Researcher: A glutamate lies near a pair of tryptophans in this target, a (S)-ureidoglycine aminohydrolase cupin domain-containing protein from Microbacteriaceae.

The target sequence is: MSEQFITAGSVDAAKREPFEVGEVQWVRRPGEGERDELSAGYWFITPEQTPGPMVVVAHADETIYIIEGRVRIEPEGSAAFEVSAGGSASMNKGVSATWTVLEPTVEFFVYS

The starting minibinder, 71 residues long, is: QDDDDDDEDDRIEMPSRGGRRYIFNLNKLTIEQLERLFALIERRYRSGLISEDMYRARRARVLARYREKQQ

Folding the sequences together gives this model.
């Protein structure tokens, strides 16, 4: 039997908390509800908060929507592309890509 | 010596609870990029995201590579 679970939020920089790189505002935290792998929130990142290009390995399926800013994503073995405001990307668990944050960025993400 | 785990010493992985694993190959970073990585590790420690033991271990590895690149 599943418990009814609903959560909501809108981007609010005052609700940011530290994250692995940059900051996060959770809408659905890891472990909320019945599916541990499913989480969602807003990622806040600037180029200065990164060491430069970063190798990112997806630990879960991830779907993103860029609210503002711009990132460059270079999948291992494939051509790079950029995602900016209004743009989306989705990737399978296990994919390796190099990310470069090109502008101050706010991104909605879902891990699933 | 192929069994010294040199590749592990050249990589720093930032733990993730359900999303992205960030991997930094220290031998591929410039001196300036290593300085930024050092700042990132410090920020995570000051924010309570990593333990003092992990902070000291990560810091030592970045510093060692930094010193090598200055030679």
């Amino acid at each position: 039997m599943s418990e009814q679970f609903i959560t909501a939020g809108s981007v609010d920089a005052a609700k940011r908390e530290p994250f692995e790189v940059g900051e996060v505002q959770w809408v659905r935290r890891p472990g909320e509800g019945e599916r541990d792998e499913l989480s969602a929130g807003y990622w806040f990142i600037t180029p200065e908060q990164t060491p430069g290009p970063m190798v990112v390995v997806a630990h879960a399926d991830e779907t993103i929507y860029i609210i503002e800013g711009r990132v460059r994503i270079e999948p291992e073995g494939s051509a790079a592309f950029e995602v900016s405001a209004g743009g989306s990307a989705s990737m399978n668990k296990g994919v390796s890509a190099t990310w470069t944050v090109l502008e101050p960025t706010v991104e909605f993400f879902v891990y699933s | 010596q192929d069994d010294d785990d040199d590749d592990e010493d050249d990589r720093i992985e930032m733990p993730s609870r359900g999303g992205r694993r960030y991997i930094f190959n220290l031998n591929k970073l410039t001196i300036e990029q290593l300085e930024r990585l050092f700042a990132l590790i410090e920020r995570r420690y000051r924010s309570g995201l990593i333990s003092e033991d992990m902070y000291r271990a990560r810091r030592a590895r970045v510093l060692a590579r930094y010193r090598e690149k200055q030679q």

How do they meet?

Modeller: Every structure and binding effect here is a prediction, with no binder made or assayed. The binder's second strand pairs with the target's backbone at Val55 and Val57. From there, binder Arg20 reaches that glutamate, Glu62, along with target Glu107, Trp43 and Trp99. The preceding binder loop passes target Glu20, and the binder's first helix lies across target Pro51 and Pro18.

Researcher: What does Ser16Gly do in that binder loop?

Modeller: Predicted affinity is about the same. The serine's hydrogen bond and packing with target Glu20 disappear, apparently at little cost here. The starting design remains the template, the best so far, on which the next candidate is built.

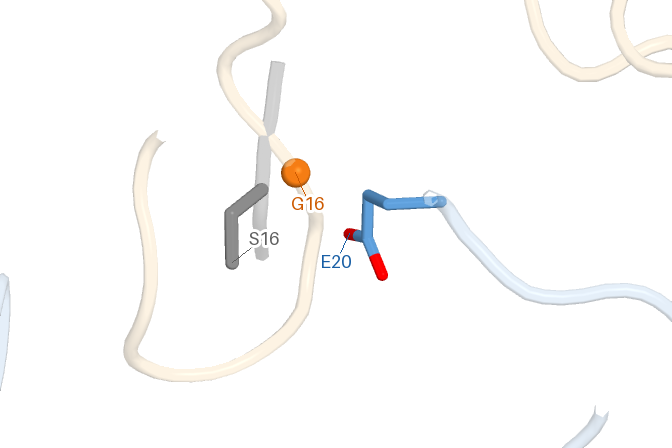
Ser16Gly is shown beside target Glu20, with the old side chain gray, the new residue orange and the target blue. Only one of the repeated predictions is pictured each time, with dashes for its possible hydrogen bonds; the description keeps to bonds found in a majority of the models.

Researcher: And Arg21Val, on the pairing strand?

Modeller: Computed binding goes up, and this becomes the template. Valine keeps the backbone hydrogen bond to target Val57 and adds packing against His59. Its branched side chain suits a strand and may steady the pairing. Nearby, binder Arg17 gains a salt bridge to target Glu17, a hydrogen bond to the Pro18 backbone and contact with Phe19.

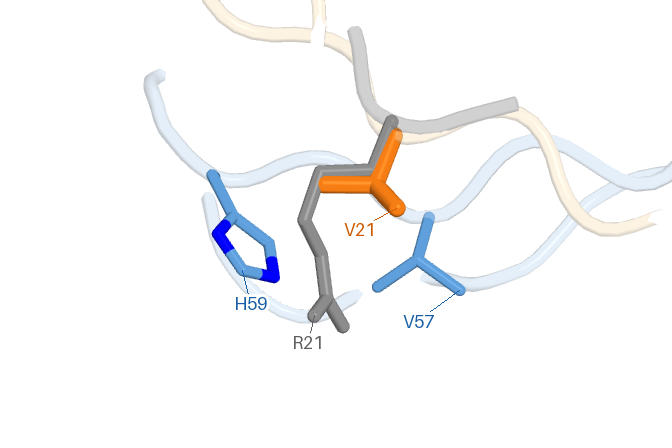
Arg21Val is shown with target Val57 and His59.

Researcher: What about Asn25Phe/Leu49Lys?

Modeller: This candidate is predicted to bind much more weakly. The strand's new phenylalanine rests on target Val55, but lysine in the loop gives up leucine's packing against target Pro18 and Phe19. Binder Arg17 also loses contacts. A charge probably suits that nonpolar patch poorly, though neither substitution is isolated.

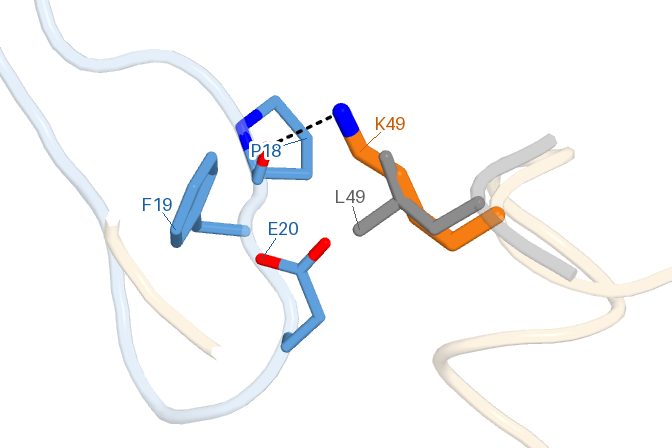
Leu49Lys is shown with target Pro18, Phe19 and Glu20.

Researcher: How does Arg17Ala/Ile23Arg/Arg36Leu fare?

Modeller: Predicted affinity is far lower. Alanine keeps a backbone hydrogen bond to target Glu20 but loses the salt bridges to Glu17 and Glu20 and the contact with Phe19. Binder Arg23 stays paired but leaves target Val57, while Leu36 packs much as arginine does. The loop losses are a plausible cause.

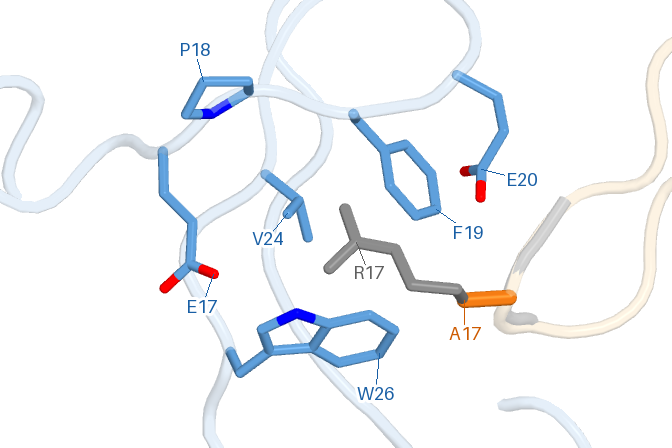
Arg17Ala is shown with target Glu17, Pro18, Phe19 and Glu20.

Researcher: And Gly19Pro/Ser47Asn?

Modeller: Computed binding goes down. The loop proline retains the backbone bond to target His59 and touches Ala60 and Tyr111, but loses glycine's backbone bond to Ala60. Asparagine, like serine, sits against target Pro18. Binder Arg17 lets go of target Glu17, Pro18 and Phe19, so the rigid proline may be reshaping the loop.

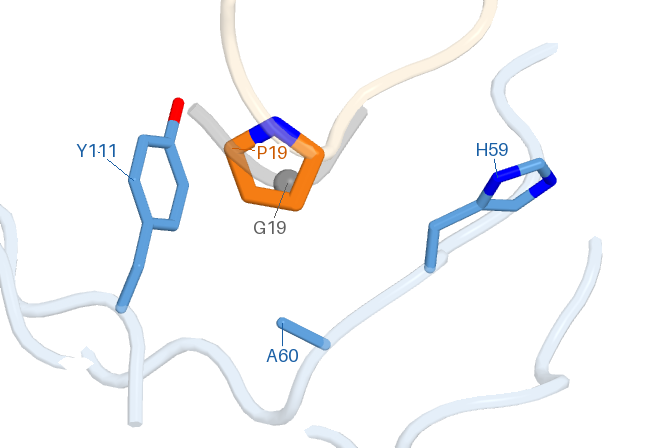
Gly19Pro is shown with target His59, Ala60 and Tyr111.

Researcher: What happens with Gln33Glu/Leu49Phe?

Modeller: It is predicted to bind more tightly, and both substitutions enter the template. Phenylalanine covers target Pro18 and Phe19 and extends to Glu20, while binder Glu33 stays against target Pro51. Binder Arg20 gains a hydrogen bond to target Tyr111, although Arg17 now sits near the target's positive Arg29. The broader aromatic surface may help, but the credit belongs to the pair.

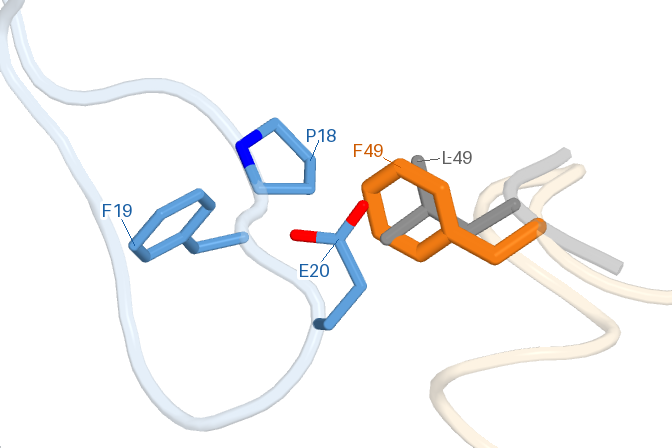
Leu49Phe is shown with target Pro18, Phe19 and Glu20.

Researcher: What about Arg17Val/Val21Ile/Arg36Glu?

Modeller: Computed binding drops sharply. Binder Val17 still meets target Glu20, but has no salt bridges and no longer reaches Phe19 or Trp26. Isoleucine preserves the strand contacts, and binder Glu36 loses target Thr50. Removing positive charges near an acidic surface probably contributes.

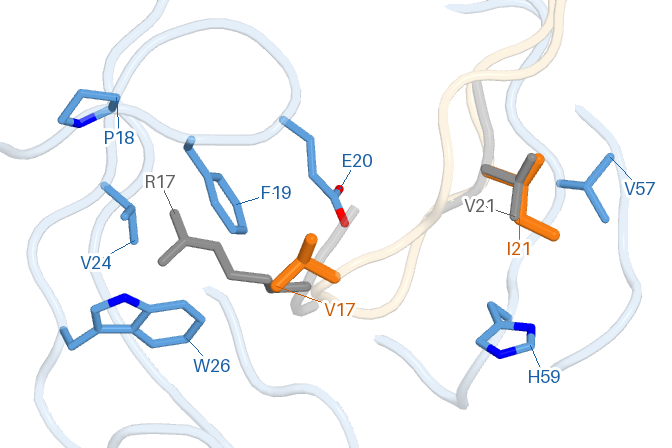
Arg17Val/Val21Ile is shown with target Phe19, Glu20, Trp26, Val57 and His59.

Researcher: And Ile12Val/Arg17Pro/Glu33Gln?

Modeller: Predicted affinity is much lower. Proline lies against target Phe19, Val24 and Trp26 but makes none of arginine's salt bridges or hydrogen bonds. Binder position 12 has no lasting target contact either way, and position 33 keeps target Pro51, which points tentatively to the proline.

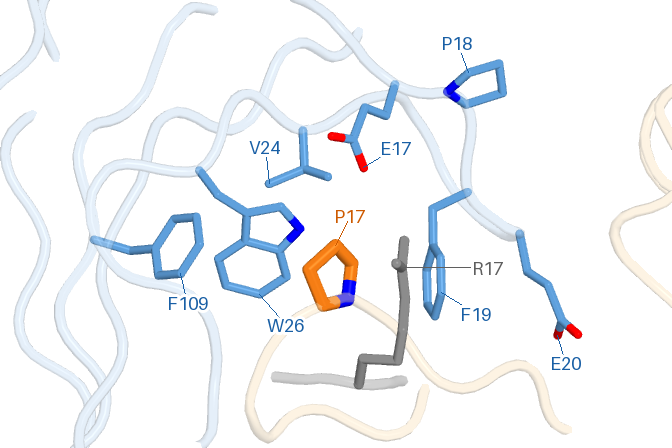
Arg17Pro is shown with target Glu17, Phe19, Glu20, Val24 and Trp26.

Researcher: How does Gly19Ser/Tyr22Trp/Leu40Met compare?

Modeller: It is predicted to bind far more weakly. Serine adds packing with target His59, Ala60 and Tyr111, and tryptophan reaches Trp43, while methionine on the helix loses Pro51. Binder Arg17 also parts from target Glu17 and Pro18. Extra bulk may displace the loop, though the individual effects cannot be separated.

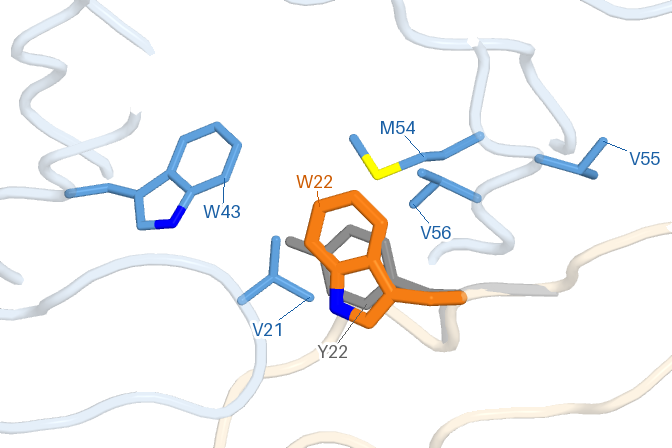
Tyr22Trp is shown with target Val21, Trp43, Met54 and Val56.

Researcher: What of Tyr22Phe/Ile23Trp/Leu37Tyr?

Modeller: Computed binding falls steeply, and the binder has no reliable placement from which to read new contacts. In the template, Tyr22 nestles among target Val21, Met54 and Val56, Ile23 meets target Val55, and Leu37 meets target Pro51. Larger rings might crowd this surface, but that is conjecture.

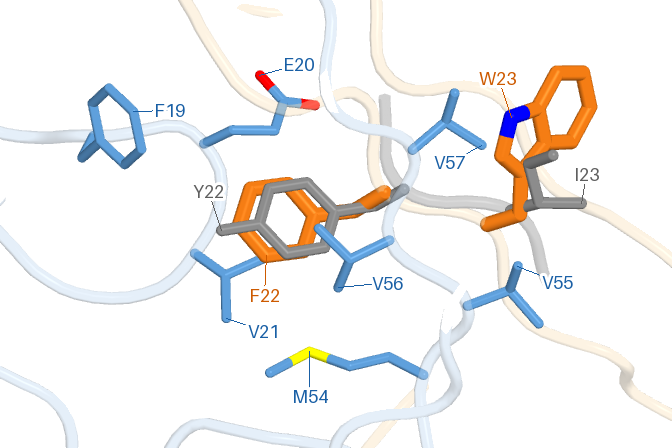
Tyr22Phe/Ile23Trp is shown with target Val21, Met54, Val55 and Val56.

Researcher: What does Arg17Pro do alone?

Modeller: Predicted affinity is far lower. Proline retains only target Phe19, giving up the salt bridges to Glu17 and Glu20, the hydrogen bonds and the contact with Trp26. This isolates the substitution and suggests that the site favors arginine's length and charge, which alanine and valine also lack.

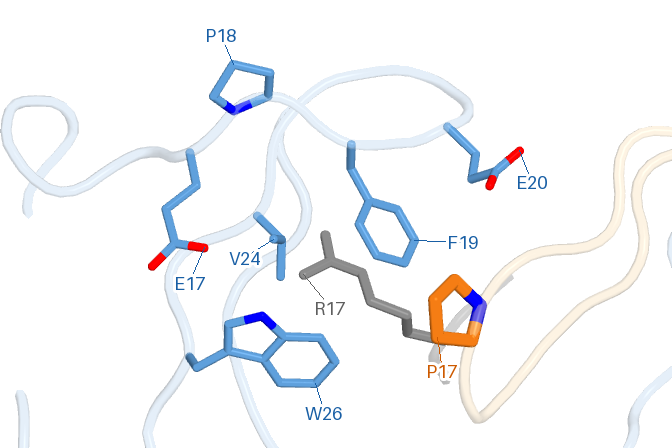
Arg17Pro is shown with target Glu17, Phe19, Glu20 and Trp26.

Researcher: And Ser16Gly on the current template?

Modeller: Here computed binding goes down. Glycine only grazes target Phe19 and Glu20, and binder Arg17 loses its salt bridge to target Glu17. Since the same substitution is about neutral in the starting design, added flexibility may matter only once the neighboring arginine is engaged.

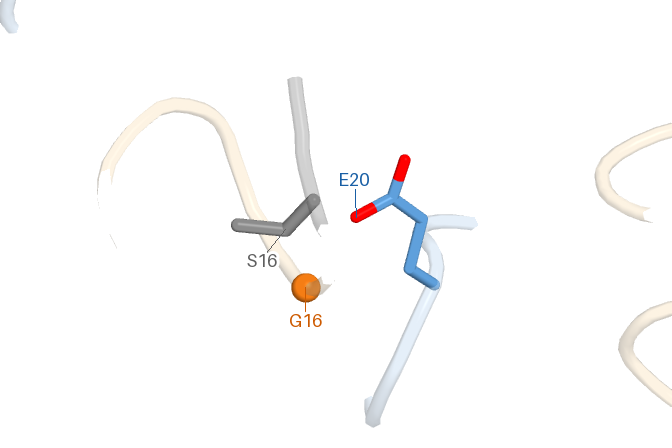
Ser16Gly is shown with target Glu20.

Researcher: What about Ser16Gly/Met54Gln?

Modeller: That pair is predicted to bind much more weakly. Packing against target Glu20 fades again, and binder Arg17 loses target Glu17, Pro18 and Phe19. The binder's position 54, in its second helix, has no persistent target contact before or after, so its own contacts do not explain the larger drop.

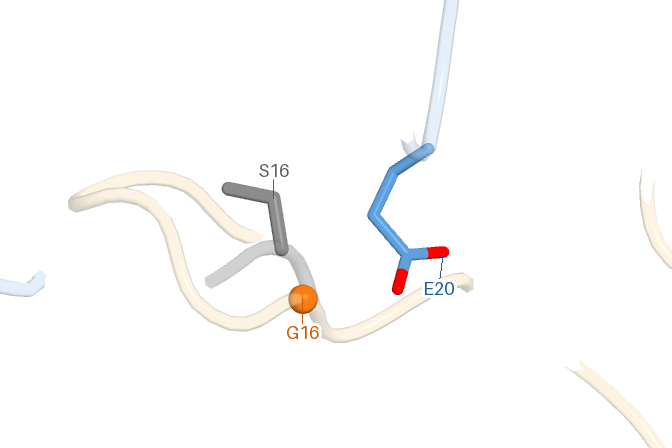
Ser16Gly is shown next to target Glu20.

Researcher: How does Arg20Glu/Glu33Gln fare?

Modeller: Predicted affinity is far lower, with no dependable bound arrangement. The template's Arg20 forms salt bridges with target Glu62 and Glu107 and lies among Trp43, Val56, Trp99 and Tyr111. A glutamate there would face like charges, so repulsion is a likely reason, although the accompanying reversion may contribute.

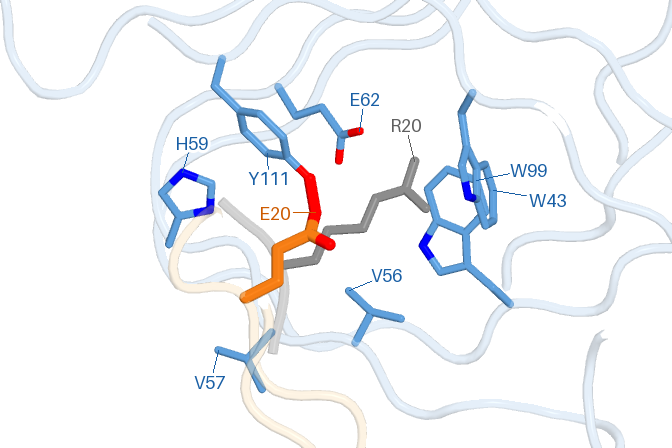
Arg20Glu is shown with target Trp43, Glu62, Trp99 and Tyr111.

Researcher: And Pro15Glu/Gly19Pro/Glu33Gln?

Modeller: Computed binding goes down a long way. Binder position 15 still just brushes target Glu20, and position 33 stays on target Pro51. The new proline presses against target His59, Ala60 and Tyr111, while binder Arg17 loses its bonds to target Glu17 and Pro18. That again suggests a shifted loop.

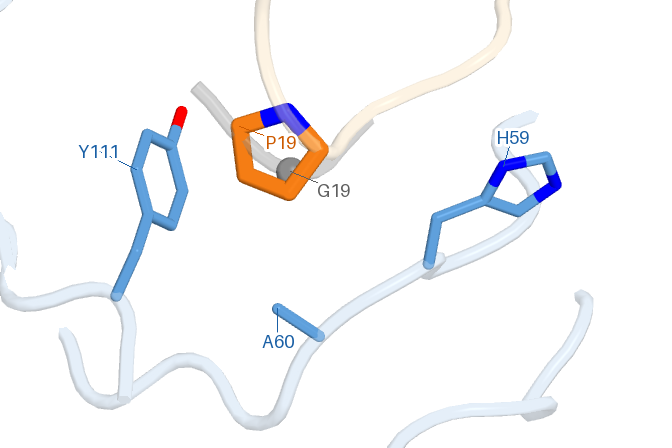
Gly19Pro is shown beside target His59, Ala60 and Tyr111.

Researcher: What does Phe24Glu do on the pairing strand?

Modeller: The candidate is predicted to bind much more weakly. Phenylalanine spans target Pro51 and Met54, whereas glutamate keeps only Pro51. Binder Arg17 also loses contacts, including its salt bridge to target Glu20. This nonpolar patch probably offers a carboxylate little in return for shedding its water.

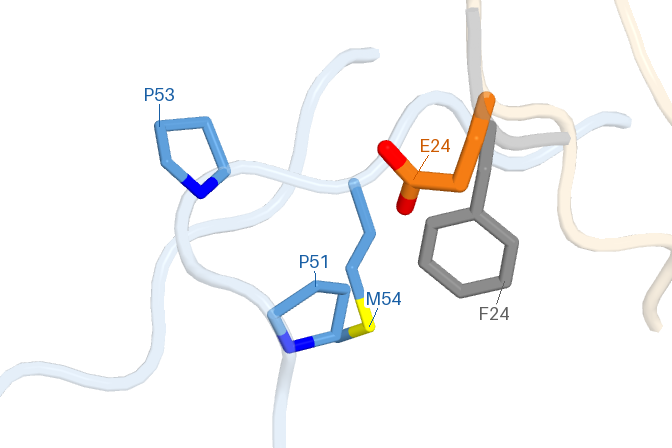
Phe24Glu is shown with target Pro51, Pro53 and Met54.

Researcher: What about Ser16Gly/Gly19Pro/Gln70Leu?

Modeller: Predicted affinity is lower. Glycine largely leaves target Glu20, proline adds packing around target Ala60, and binder position 70 has no stable target contact. Binder Arg17 loses its salt bridges, consistent with a disturbed loop. The contacts do not explain why the drop is milder than with Ser16Gly/Met54Gln.

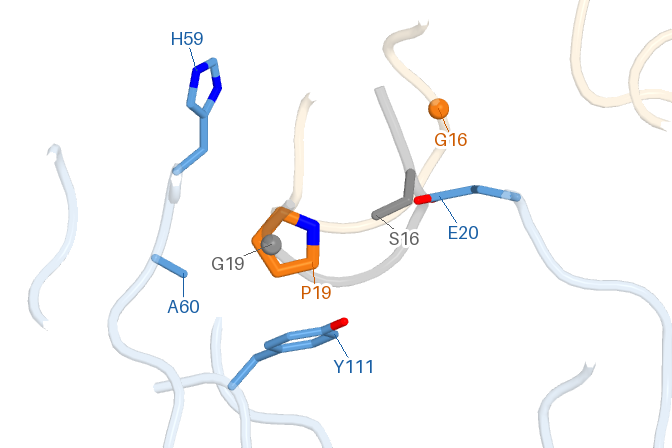
Ser16Gly/Gly19Pro is shown with target Glu20, His59, Ala60 and Tyr111.

Researcher: And Gln1Asn/Leu29Met/Ser47Asn?

Modeller: Computed binding goes up, making this the template. Binder Asn1 has no lasting target contact, Met29 only skims target Pro51, and Asn47 rests on target Pro18 as serine does. These small differences do not explain the gain, and no single substitution can claim it.

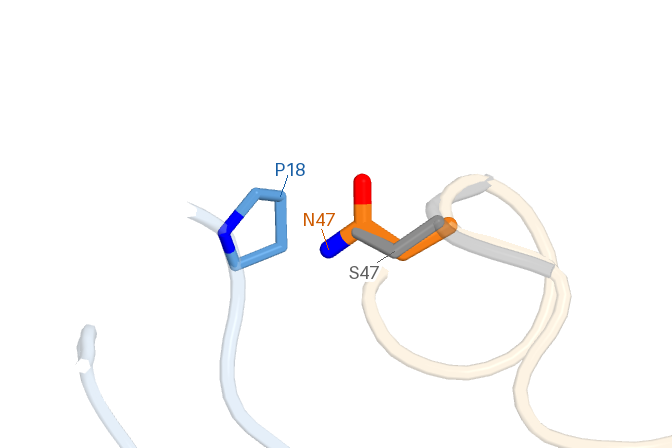
Ser47Asn is shown with target Pro18.

Researcher: Which design is best overall?

Modeller: That one, which carries Gln1Asn/Arg21Val/Leu29Met/Gln33Glu/Ser47Asn/Leu49Phe and is predicted to bind far more tightly than the start, with a confidently modelled interface.

Its sequence is: NDDDDDDEDDRIEMPSRGGRVYIFNLNKMTIEELERLFALIERRYRNGFISEDMYRARRARVLARYREKQQ

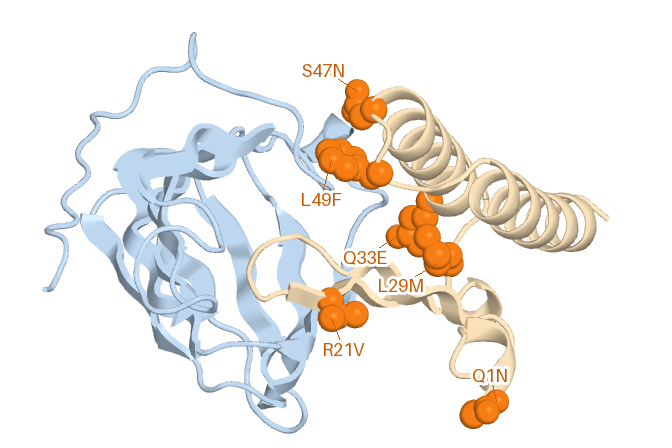
The final complex has the target in pale blue and the binder in pale orange, with side chains that differ from the start as orange spheres.

Researcher: What does this target want from a binder?

Modeller: The predictions favor arginine at binder positions 20 and 17, the first reaching target Glu62 and Glu107 among aromatic rings, the second bridging to target Glu20 while lying along Phe19 and Trp26. They favor a strand paired with target Val55 and Val57, with valine over arginine at binder position 21. The best design keeps Tyr22, Ile23 and Phe24 against the target's nonpolar surface, and Leu37 and Leu40 over target Pro51. Binder position 49 appears to suit a hydrophobic side chain such as phenylalanine, covering target Pro18 and Phe19.

They argue against shortening binder Arg17 or putting an acid at position 24 and, from combined substitutions only, against an acid at 20, lysine at 49 or extra bulk at 22 and 23. They also favor keeping binder Ser16 and Gly19, probably because that loop positions Arg17: every candidate that adds packing at position 19 loses some of that arginine's contacts and has lower predicted affinity.